# Editing a minibinder against a YCII-related domain

The target was a YCII-related domain-containing protein from Saprolegniaceae, and the sequence used may represent a single domain of it. The binder was a 70-residue minibinder with three helices. Nothing was tested at the bench: every structure and every effect on binding came from a model.

Target sequence: MNVHRVAARALSTVPTMRPLWMLRYTYVDGMLHKRDPFRKAHLEHIGKWTANTGFQPKLLMAGAFADPVDGAAFIFEAESPAIVEDFAKKDPYVANDLVTSFDVRQYNVVEFKKAP

Starting binder: NGLSKEEQYRKYLEILNRLAAEVPDGQAALSDDEFIEQLRRETVAVYVANGLSADDAEAAWKDANDTFAF

This is the structural model for those sequences.
């Protein structure tokens, strides 16, 4: 094995690193009951951000914690944390005091997947 | 024998995503109360159609709706 082939393989196998943002919510007690009046509006809010394409900021993943159900995490592709903070502030769950706190942190991701 | 838990969750999420996605022009949107009830009704109906008893379908609906609490 000569040196130029090793260097080329190393560059071609390095996973793509892209900076993402994790938004975390802490839910109020009784969230599973209290959210019902706001769940449709919340899902519509999410839908606007999952529909974005190209270089637009977009929501890539959303999930809720379990055992207990006391919060959620959302993964965004965005240029800055301010964009993600704007999403949170306009979320019906936050606006209606169902989220006691949220934070936004940079989340540097490596993807490990095969080509199609 | 009915649906696996994973199949139950997938069917719930398909219904959830469809109901949340759009209202055709000129048609009334579901109210927030109607949305939750329609989600329940359709989910339970799909579970029963796939072999769950009515009681098991209601329990599976509640489990799915609580699990995906984002």
């Amino acid at each position: 094995m000569n040196v130029h082939r090793v260097a080329a393989r190393a560059l071609s196998t390095v996973p793509t690193m892209r900076p993402l943002w994790m938004l975390r919510y802490t839910y109020v007690d009784g969230m599973l009951h209290k959210r019902d009046p706001f769940r449709k509006a919340h899902l519509e809010h999410i839908g606007k951000w999952t529909a974005n394409t190209g270089f637009q900021p977009k929501l890539l993943m959303a999930g809720a914690f379990a055992d207990p159900v006391d919060g959620a995490a959302f993964i965004f592709e965005a240029e800055s944390p301010a964009i993600v903070e704007d999403f949170a502030k306009k979320d019906p769950y936050v606006a209606n005091d169902l989220v006691t706190s949220f934070d936004v942190r940079q989340y540097n991701v490596v993807e490990f997947k095969k080509a199609p | 024998n009915g649906l696996s838990k994973e199949e139950q969750y997938r069917k719930y999420l398909e219904i959830l995503n469809r109901l949340a996605a759009e209202v055709p022009d000129g048609q009334a949107a579901l109210s927030d109360d109607e949305f939750i009830e329609q989600l329940r009704r359709e989910t339970v109906a799909v579970y029963v159609a796939n072999g769950l008893s009515a009681d098991d379908a209601e329990a599976a609906w509640k489990d799915a709706n609580d699990t995906f609490a984002f």

The site lay along a largely helical stretch of the target from Leu32 to Ile46, together with strand residues such as Tyr27, Ala62 and Gly63. It mixed charged side chains, including Arg35, Asp36, Arg39 and Lys40, with nonpolar ones such as Leu43. Each design was built from, and compared with, the parent sequence, meaning the best sequence up to that point.

## 1. Serine in place of Ala20

Ala20, in the binder's first helix, rested against the target's Leu43. The predicted binding outcome for serine here, compared with the parent sequence, was a wash, and the edit was not kept. Ser20 touched the same leucine, which suggested that either small side chain fitted.

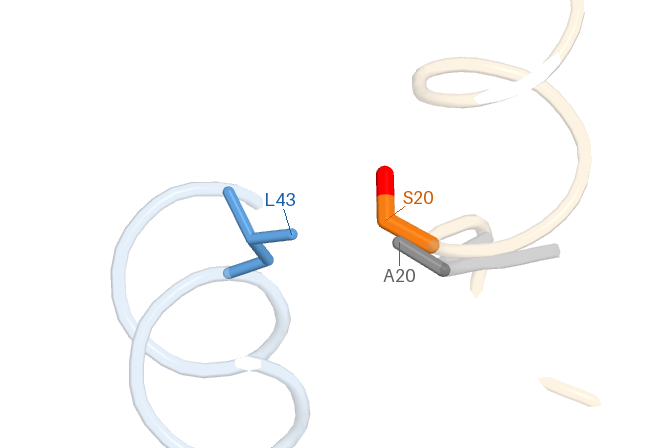
Serine in place of Ala20 beside the target's Leu43, with the old side chain gray, the new one orange and target residues blue. Throughout, dashed lines are the polar contacts of just the one model drawn; the text follows the consensus of the predictions, so the two can differ.

## 2. Phenylalanine in place of Leu30, methionine in place of Phe68

Both were binder loop residues: Leu30 grazed the target's Lys40, while the backbone of Phe68 hydrogen-bonded to the target's Arg39. Per the model, binding after these edits moved downward, and both were dropped. The binder had no dependable placement, so the contacts could not show which edit was responsible.

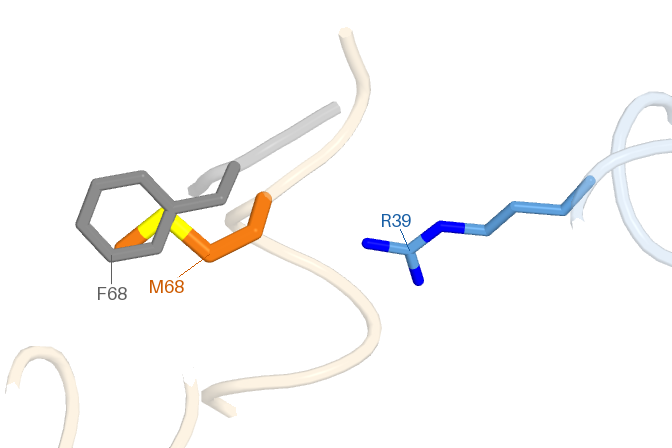
Methionine in place of Phe68, with the target's Arg39.

## 3. Glutamate in place of Leu16, tryptophan in place of Asp32

The binder's Leu16, in helix 1, leaned on the target's Leu43, and its Asp32, in helix 2, met the target's Pro37. What the pair produced was weaker predicted binding, so the parent sequence stood. The modelled arrangement was uncertain. A charge against leucine or a bulky ring against proline could each have been costly.

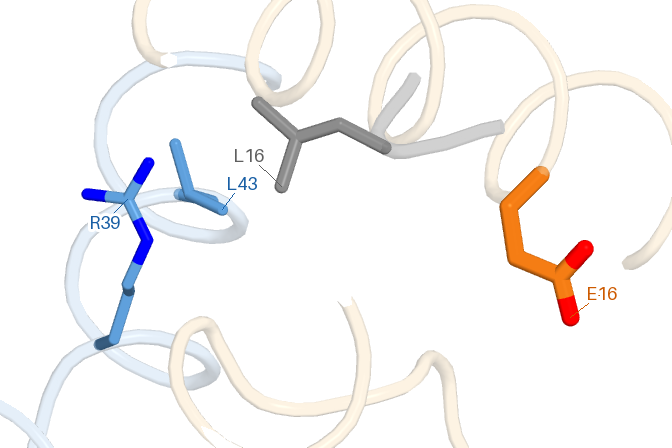
Glutamate in place of Leu16, laid onto the earlier design's pose, with the target's Arg39 and Leu43.

## 4. Leucine in place of Gln27

Gln27 sat in a binder loop without lasting contact with the target. With leucine, the binder was predicted to grip about the same, and glutamine stayed. Leu27 found no partner either, and a greasy side chain presumably adds little without a surface to cover.

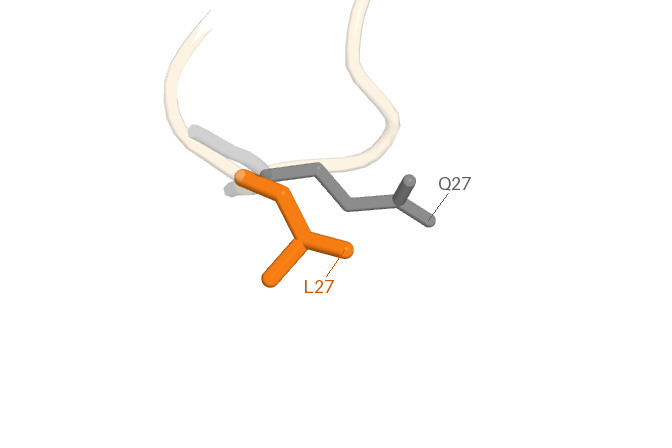
Leucine in place of Gln27, with no target residue near enough to draw.

## 5. Tryptophan in place of Asn65

Asn65, in the binder's third helix, hydrogen-bonded through its backbone to the target's Arg35. The computed outcome for tryptophan was a loss against the parent sequence, and it was discarded. No reliable complex emerged. Tryptophan has the same backbone groups, so its large ring may have crowded the nearby target arginines.

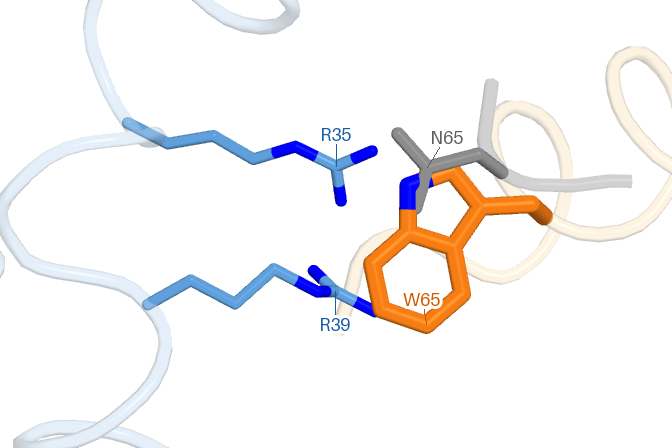
Tryptophan in place of Asn65, with the target's Arg35 and Arg39.

## 6. Histidine in place of Leu16

The binder's Leu16 made a nonpolar contact with the target's Leu43. Modelled binding after this edit moved downward, and leucine was retained. The binder's position was poorly defined. Histidine, like the glutamate of design 3, is polar and probably made a poor neighbor for leucine, and this time the edit stood alone.

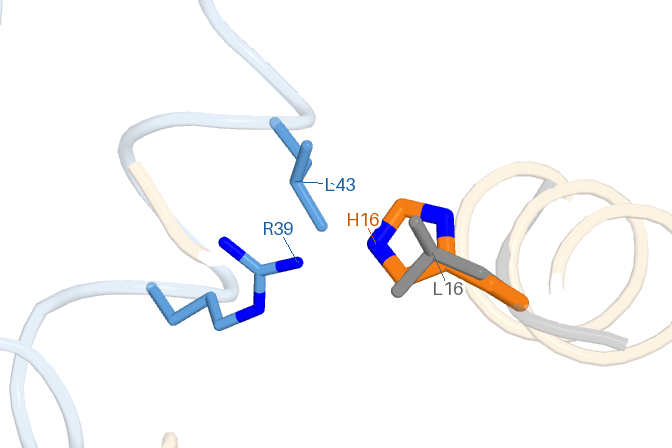
Histidine in place of Leu16, laid onto the earlier design's pose, with the target's Arg39 and Leu43.

## 7. Isoleucine in place of Asp66

Asp66, in binder helix 3, lay against the target's Leu32. Isoleucine produced weaker predicted binding and was not carried forward. There was no trustworthy structure to explain why. Although isoleucine looks a natural partner for leucine, it removed a negative charge near the target's Arg35, and its branched shape is less comfortable in helices.

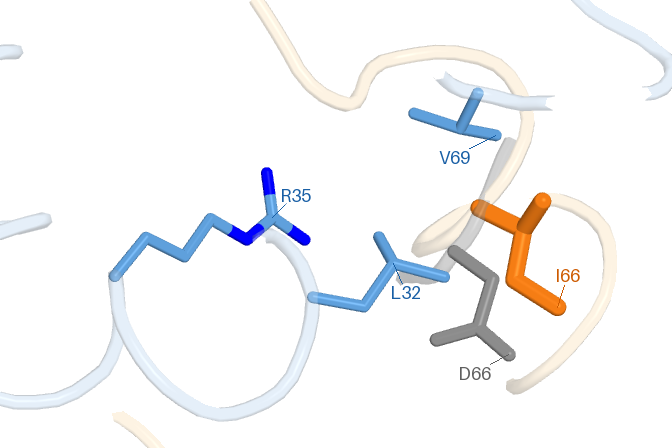
Isoleucine in place of Asp66, with the target's Leu32, Arg35 and Val69.

## 8. Glutamate in place of Asp32

The binder's Asp32 touched only the target's Pro37. With glutamate, the binder was predicted to grip better, and this design became the parent sequence.

Glu32 lay against the target's Pro37, Phe38 and Lys40 and hydrogen-bonded to the backbone of Arg39, Lys40 and Ala41. The charge was unchanged, so the likely difference was reach. An extra methylene could bring the carboxylate up to backbone NH groups, which are often left unpaired in the first turn of a helix.

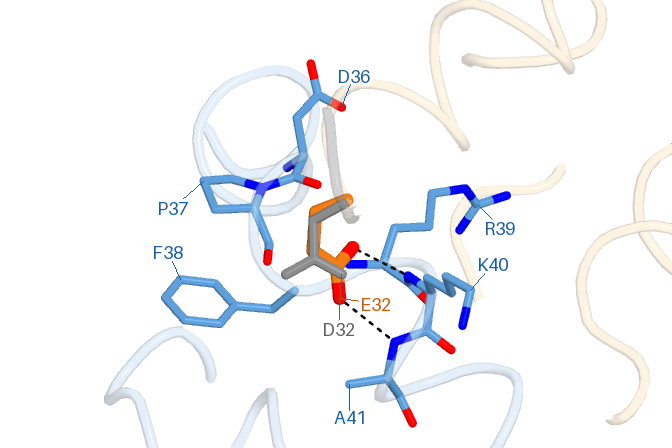
Glutamate in place of Asp32, with the target's Asp36 through Ala41.

## 9. Valine in place of Glu32, tyrosine in place of Phe70

Glu32 bonded to the target's backbone. Phe70, the binder's last residue, nestled against the target's Leu43, Ile46, Ala62 and Gly63, with a backbone hydrogen bond to Arg39. The predicted outcome was a large loss, and neither edit survived. The model could not settle on a placement. Valine cannot make glutamate's side-chain hydrogen bonds, and tyrosine brought a hydroxyl to a nonpolar patch, so either may have hurt.

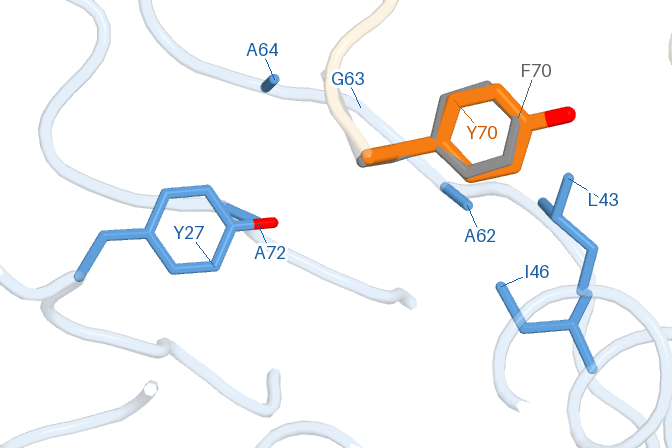
Tyrosine in place of Phe70, with target residues including Leu43, Ile46, Ala62 and Gly63.

## 10. Tryptophan in place of Asn65, alongside Glu32

This edit recurred in the parent sequence carrying Glu32, with the binder's Asn65 previously seen bonding to the target's Arg35. Per the model, binding moved sharply downward, and asparagine stayed. Again the complex was ill defined, so glutamate evidently could not make up for the ring's presumed crowding.

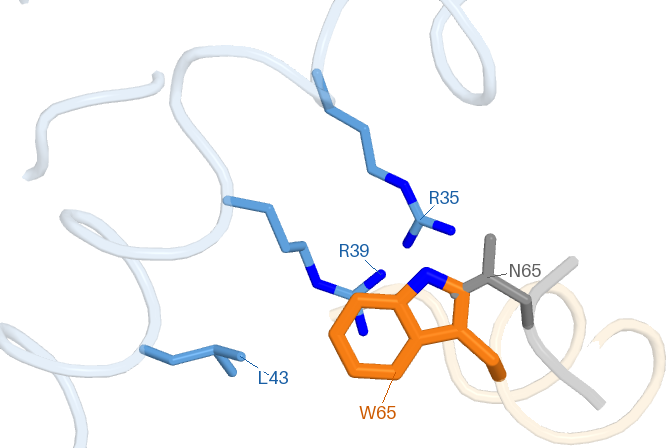
Tryptophan in place of Asn65, with the target's Arg35, Arg39 and Leu43.

## 11. Asparagine in place of Glu32

The binder's Glu32 reached the target's backbone from Arg39 to Ala41. What asparagine produced was weaker computed binding, and the parent sequence remained. Asn32 still touched the target's Pro37 and bonded to the backbone of Pro37 and Lys40, but it lost Phe38, Arg39 and Ala41. A shorter, neutral amide seemed only a partial substitute.

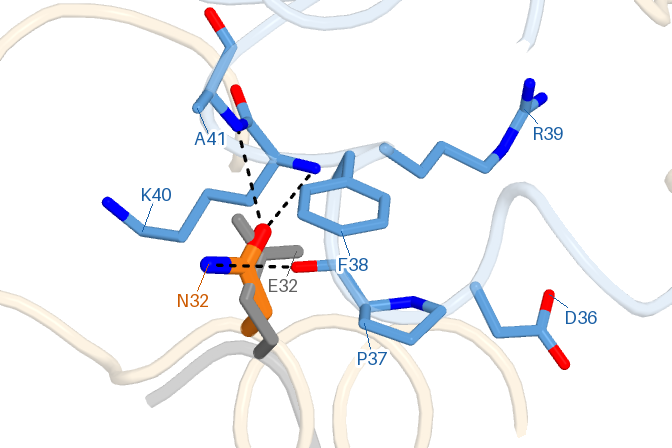
Asparagine in place of Glu32, with the target's Asp36 through Ala41.

## 12. Asparagine in place of Glu32, isoleucine in place of Ala69

Glu32 held the target's backbone around Lys40, while Ala69, in the binder's tail, made a backbone hydrogen bond to the target's Tyr27. With both edits, the binder was predicted to grip far worse, and they were set aside. No convincing binding mode remained. Asparagine alone had cost less, which suggested that isoleucine added harm, perhaps through its bulk.

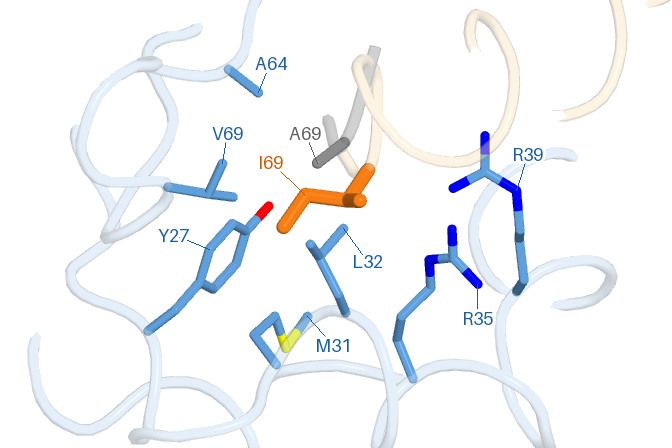
Isoleucine in place of Ala69, with target residues including Tyr27, Arg35, Arg39 and Ala64.

## 13. Histidine in place of Asn65, isoleucine in place of Ala69

The binder's Asn65 and Ala69 bonded through their backbones to the target's Arg35 and Tyr27, respectively. The modelled outcome was a heavy loss, leaving the parent sequence unchanged. The docking was unreliable. Both edits enlarged side chains where the backbone approached the target, so crowding was plausible, though neither could be singled out.

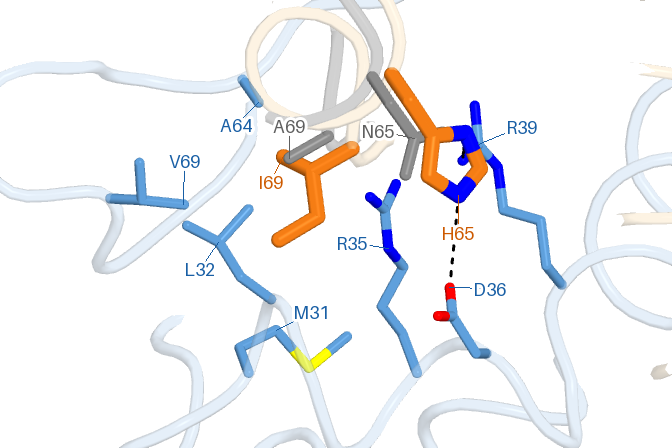
Histidine in place of Asn65 and isoleucine in place of Ala69, with target residues including Leu32, Arg35 and Arg39.

## 14. Alanine in place of Glu32, tryptophan in place of Phe68

The binder's Glu32 engaged the target from Pro37 to Ala41, and the backbone of its Phe68 bonded to the target's Arg39. Predicted binding moved neither up nor down, and the edits were not adopted.

Ala32 kept only the Pro37 contact, while Trp68 preserved the bond to Arg39. The contacts did not explain why losing glutamate's hydrogen bonds cost nothing apparent. Tryptophan may have compensated, or alanine may have helped the binder's helix, but glutamate was evidently not indispensable.

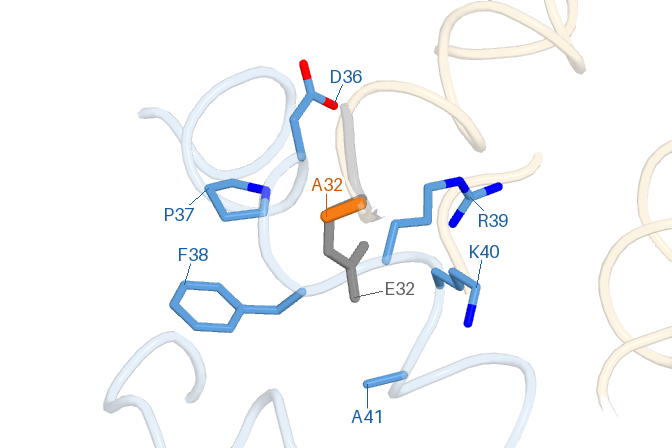
Alanine in place of Glu32, with the target's Asp36 through Ala41.

## 15. Leucine in place of Phe35, tyrosine in place of Phe70

Phe35, in binder helix 2, covered the target's Lys40 and Leu43, and Phe70 occupied the patch around the target's Ile46 and Ala62. Together these edits produced much weaker predicted binding, and both phenylalanines stayed. The model offered no firm arrangement. Tyr70 had now appeared in two large losses, making its hydroxyl a suspect, but it was never tried alone, and leucine may have left a gap.

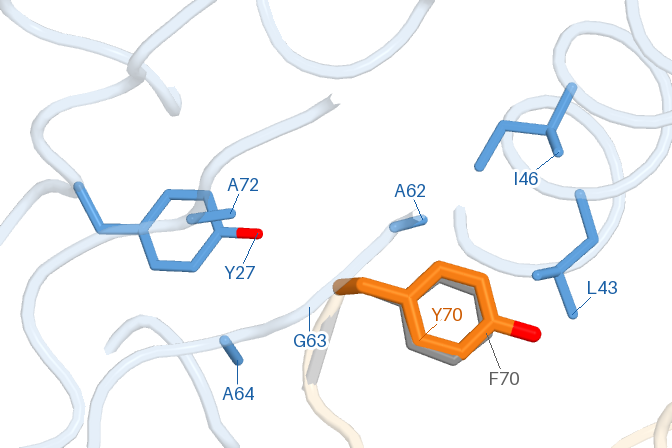
Tyrosine in place of Phe70, with target residues including Tyr27, Leu43, Ile46 and Ala62.

## 16. Arginine in place of Glu22, lysine in place of Ile36

Glu22, in a binder loop, had no persistent target contact, and Ile36, in helix 2, lay against the target's Arg39. With these edits, the binder was predicted to grip far better, and it became the parent sequence.

The binder's Lys36 pressed against the target's Asp36 and formed a salt bridge with it. Arg22 came near the target's Lys48, a potentially repulsive pairing. Elsewhere, the binder's Leu30 settled onto Lys40 and its Asn65 gained a hydrogen bond to Arg39, while Phe70 lost its backbone bond to that arginine. The salt bridge was an attractive explanation, but the edits were never separated.

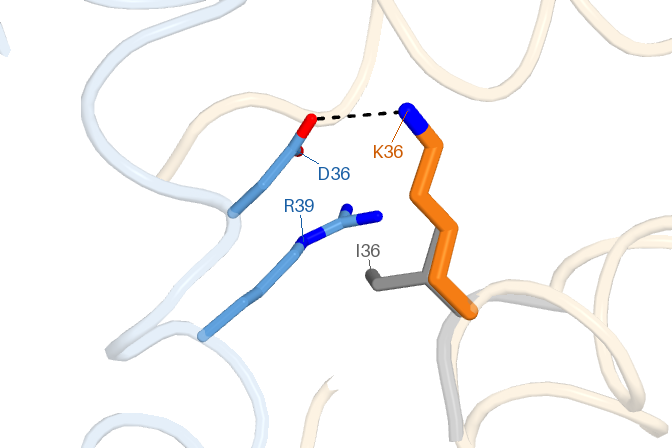
Lysine in place of Ile36, with the target's Asp36 and Arg39.

## 17. Threonine in place of Phe70

The binder's Phe70 still covered the target's Leu43, Ile46, Ala62 and Gly63, with its backbone now bonded to His42. The computed outcome for threonine was a large loss, so phenylalanine was kept.

Thr70 hydrogen-bonded to the target's Arg39 and to the backbone of Ala64, but the nonpolar packing vanished. The binder's Phe68 and Ala69 gained backbone bonds to Arg35, Ala69 let go of Tyr27, and Arg22 left the vicinity of Lys48. New hydrogen bonds apparently could not replace a well-seated ring.

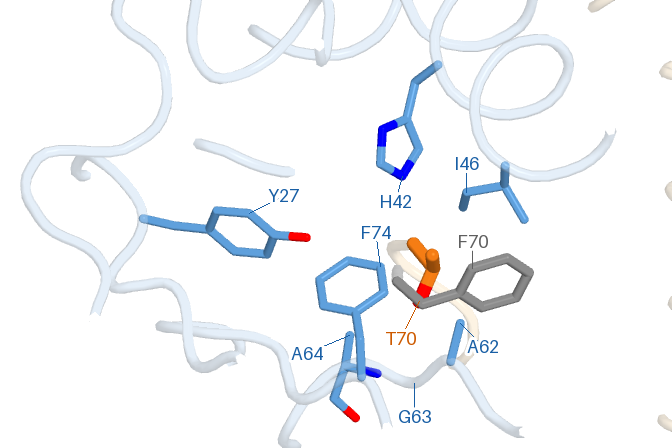
Threonine in place of Phe70, with target residues including His42, Ile46, Ala62 and Ala64.

## 18. Aspartate in place of Glu32, glutamate in place of Phe70

The binder's Glu32 bonded to the target's backbone, and its Phe70 filled the nonpolar patch beside the target's Ile46. Per the model, binding moved steeply downward, and both edits were abandoned. No credible placement was found. Aspartate undid the change from design 8, and a carboxylate probably suited the patch poorly, though their shares of the loss were unknown.

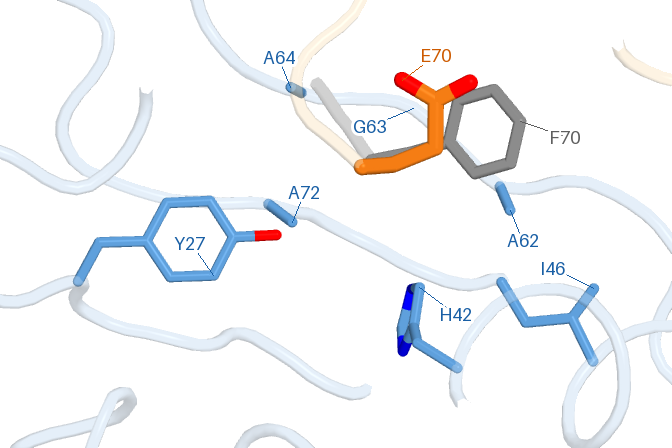
Glutamate in place of Phe70, with target residues including His42, Ile46, Ala62 and Gly63.

## 19. Phenylalanine in place of Asn17, valine in place of Phe68

Asn17, in binder helix 1, made no regular contact with the target, and Phe68 bonded through its backbone to the target's Arg39. What the pair produced was tighter predicted binding, and both edits were kept.

Phe17 lay on the target's Leu43 and Ile46, and the backbone of Val68 bonded to Arg35 as well as Arg39. The binder's Arg22 also came to rest on Glu44, and its Phe70 reached Phe74. Wider nonpolar coverage and a better-seated tail were both possible causes.

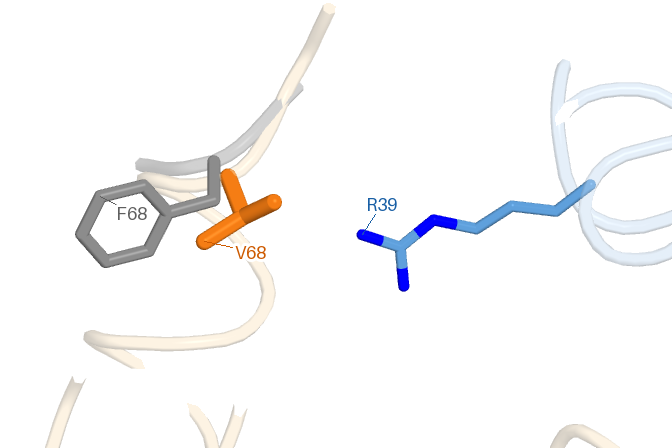
Valine in place of Phe68, with the target's Arg39.

## What this target wants from a binder

Design 19 was the best overall, with far stronger predicted binding than the starting binder and a confidently modelled interface. It carried Phe17, Arg22, Glu32, Lys36 and Val68.

Final binder: NGLSKEEQYRKYLEILFRLAARVPDGQAALSEDEFKEQLRRETVAVYVANGLSADDAEAAWKDANDTVAF

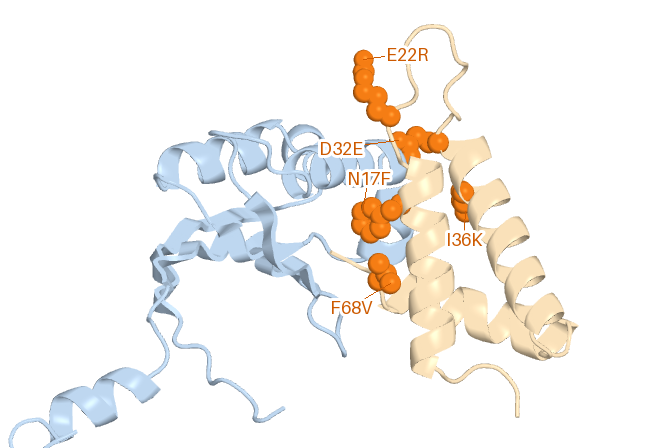
The whole final complex, with the target pale blue, the binder pale orange and side chains differing from the start as orange spheres.

The predictions favored nonpolar coverage of the target's Leu43 and Ile46. The binder's Phe70 and Leu16 had the clearest support, with Phe17 and Phe35 adding to the same cluster. They also favored glutamate over aspartate or asparagine at binder position 32, facing the target's backbone from Arg39 to Ala41, although alanine broke even when paired with Trp68. A lysine opposite the target's Asp36 was favored together with Arg22.

The binder's C-terminal stretch met the target's Tyr27, Arg35, Arg39 and His42 mainly through its backbone. There the predictions favored keeping Asn65, Asp66 and a small residue at position 69, while position 68 accommodated varied side chains in some combinations. They argued against polar residues at binder positions 16 and 70, a bulky ring at 65, and isoleucine at 66 or, less certainly, 69.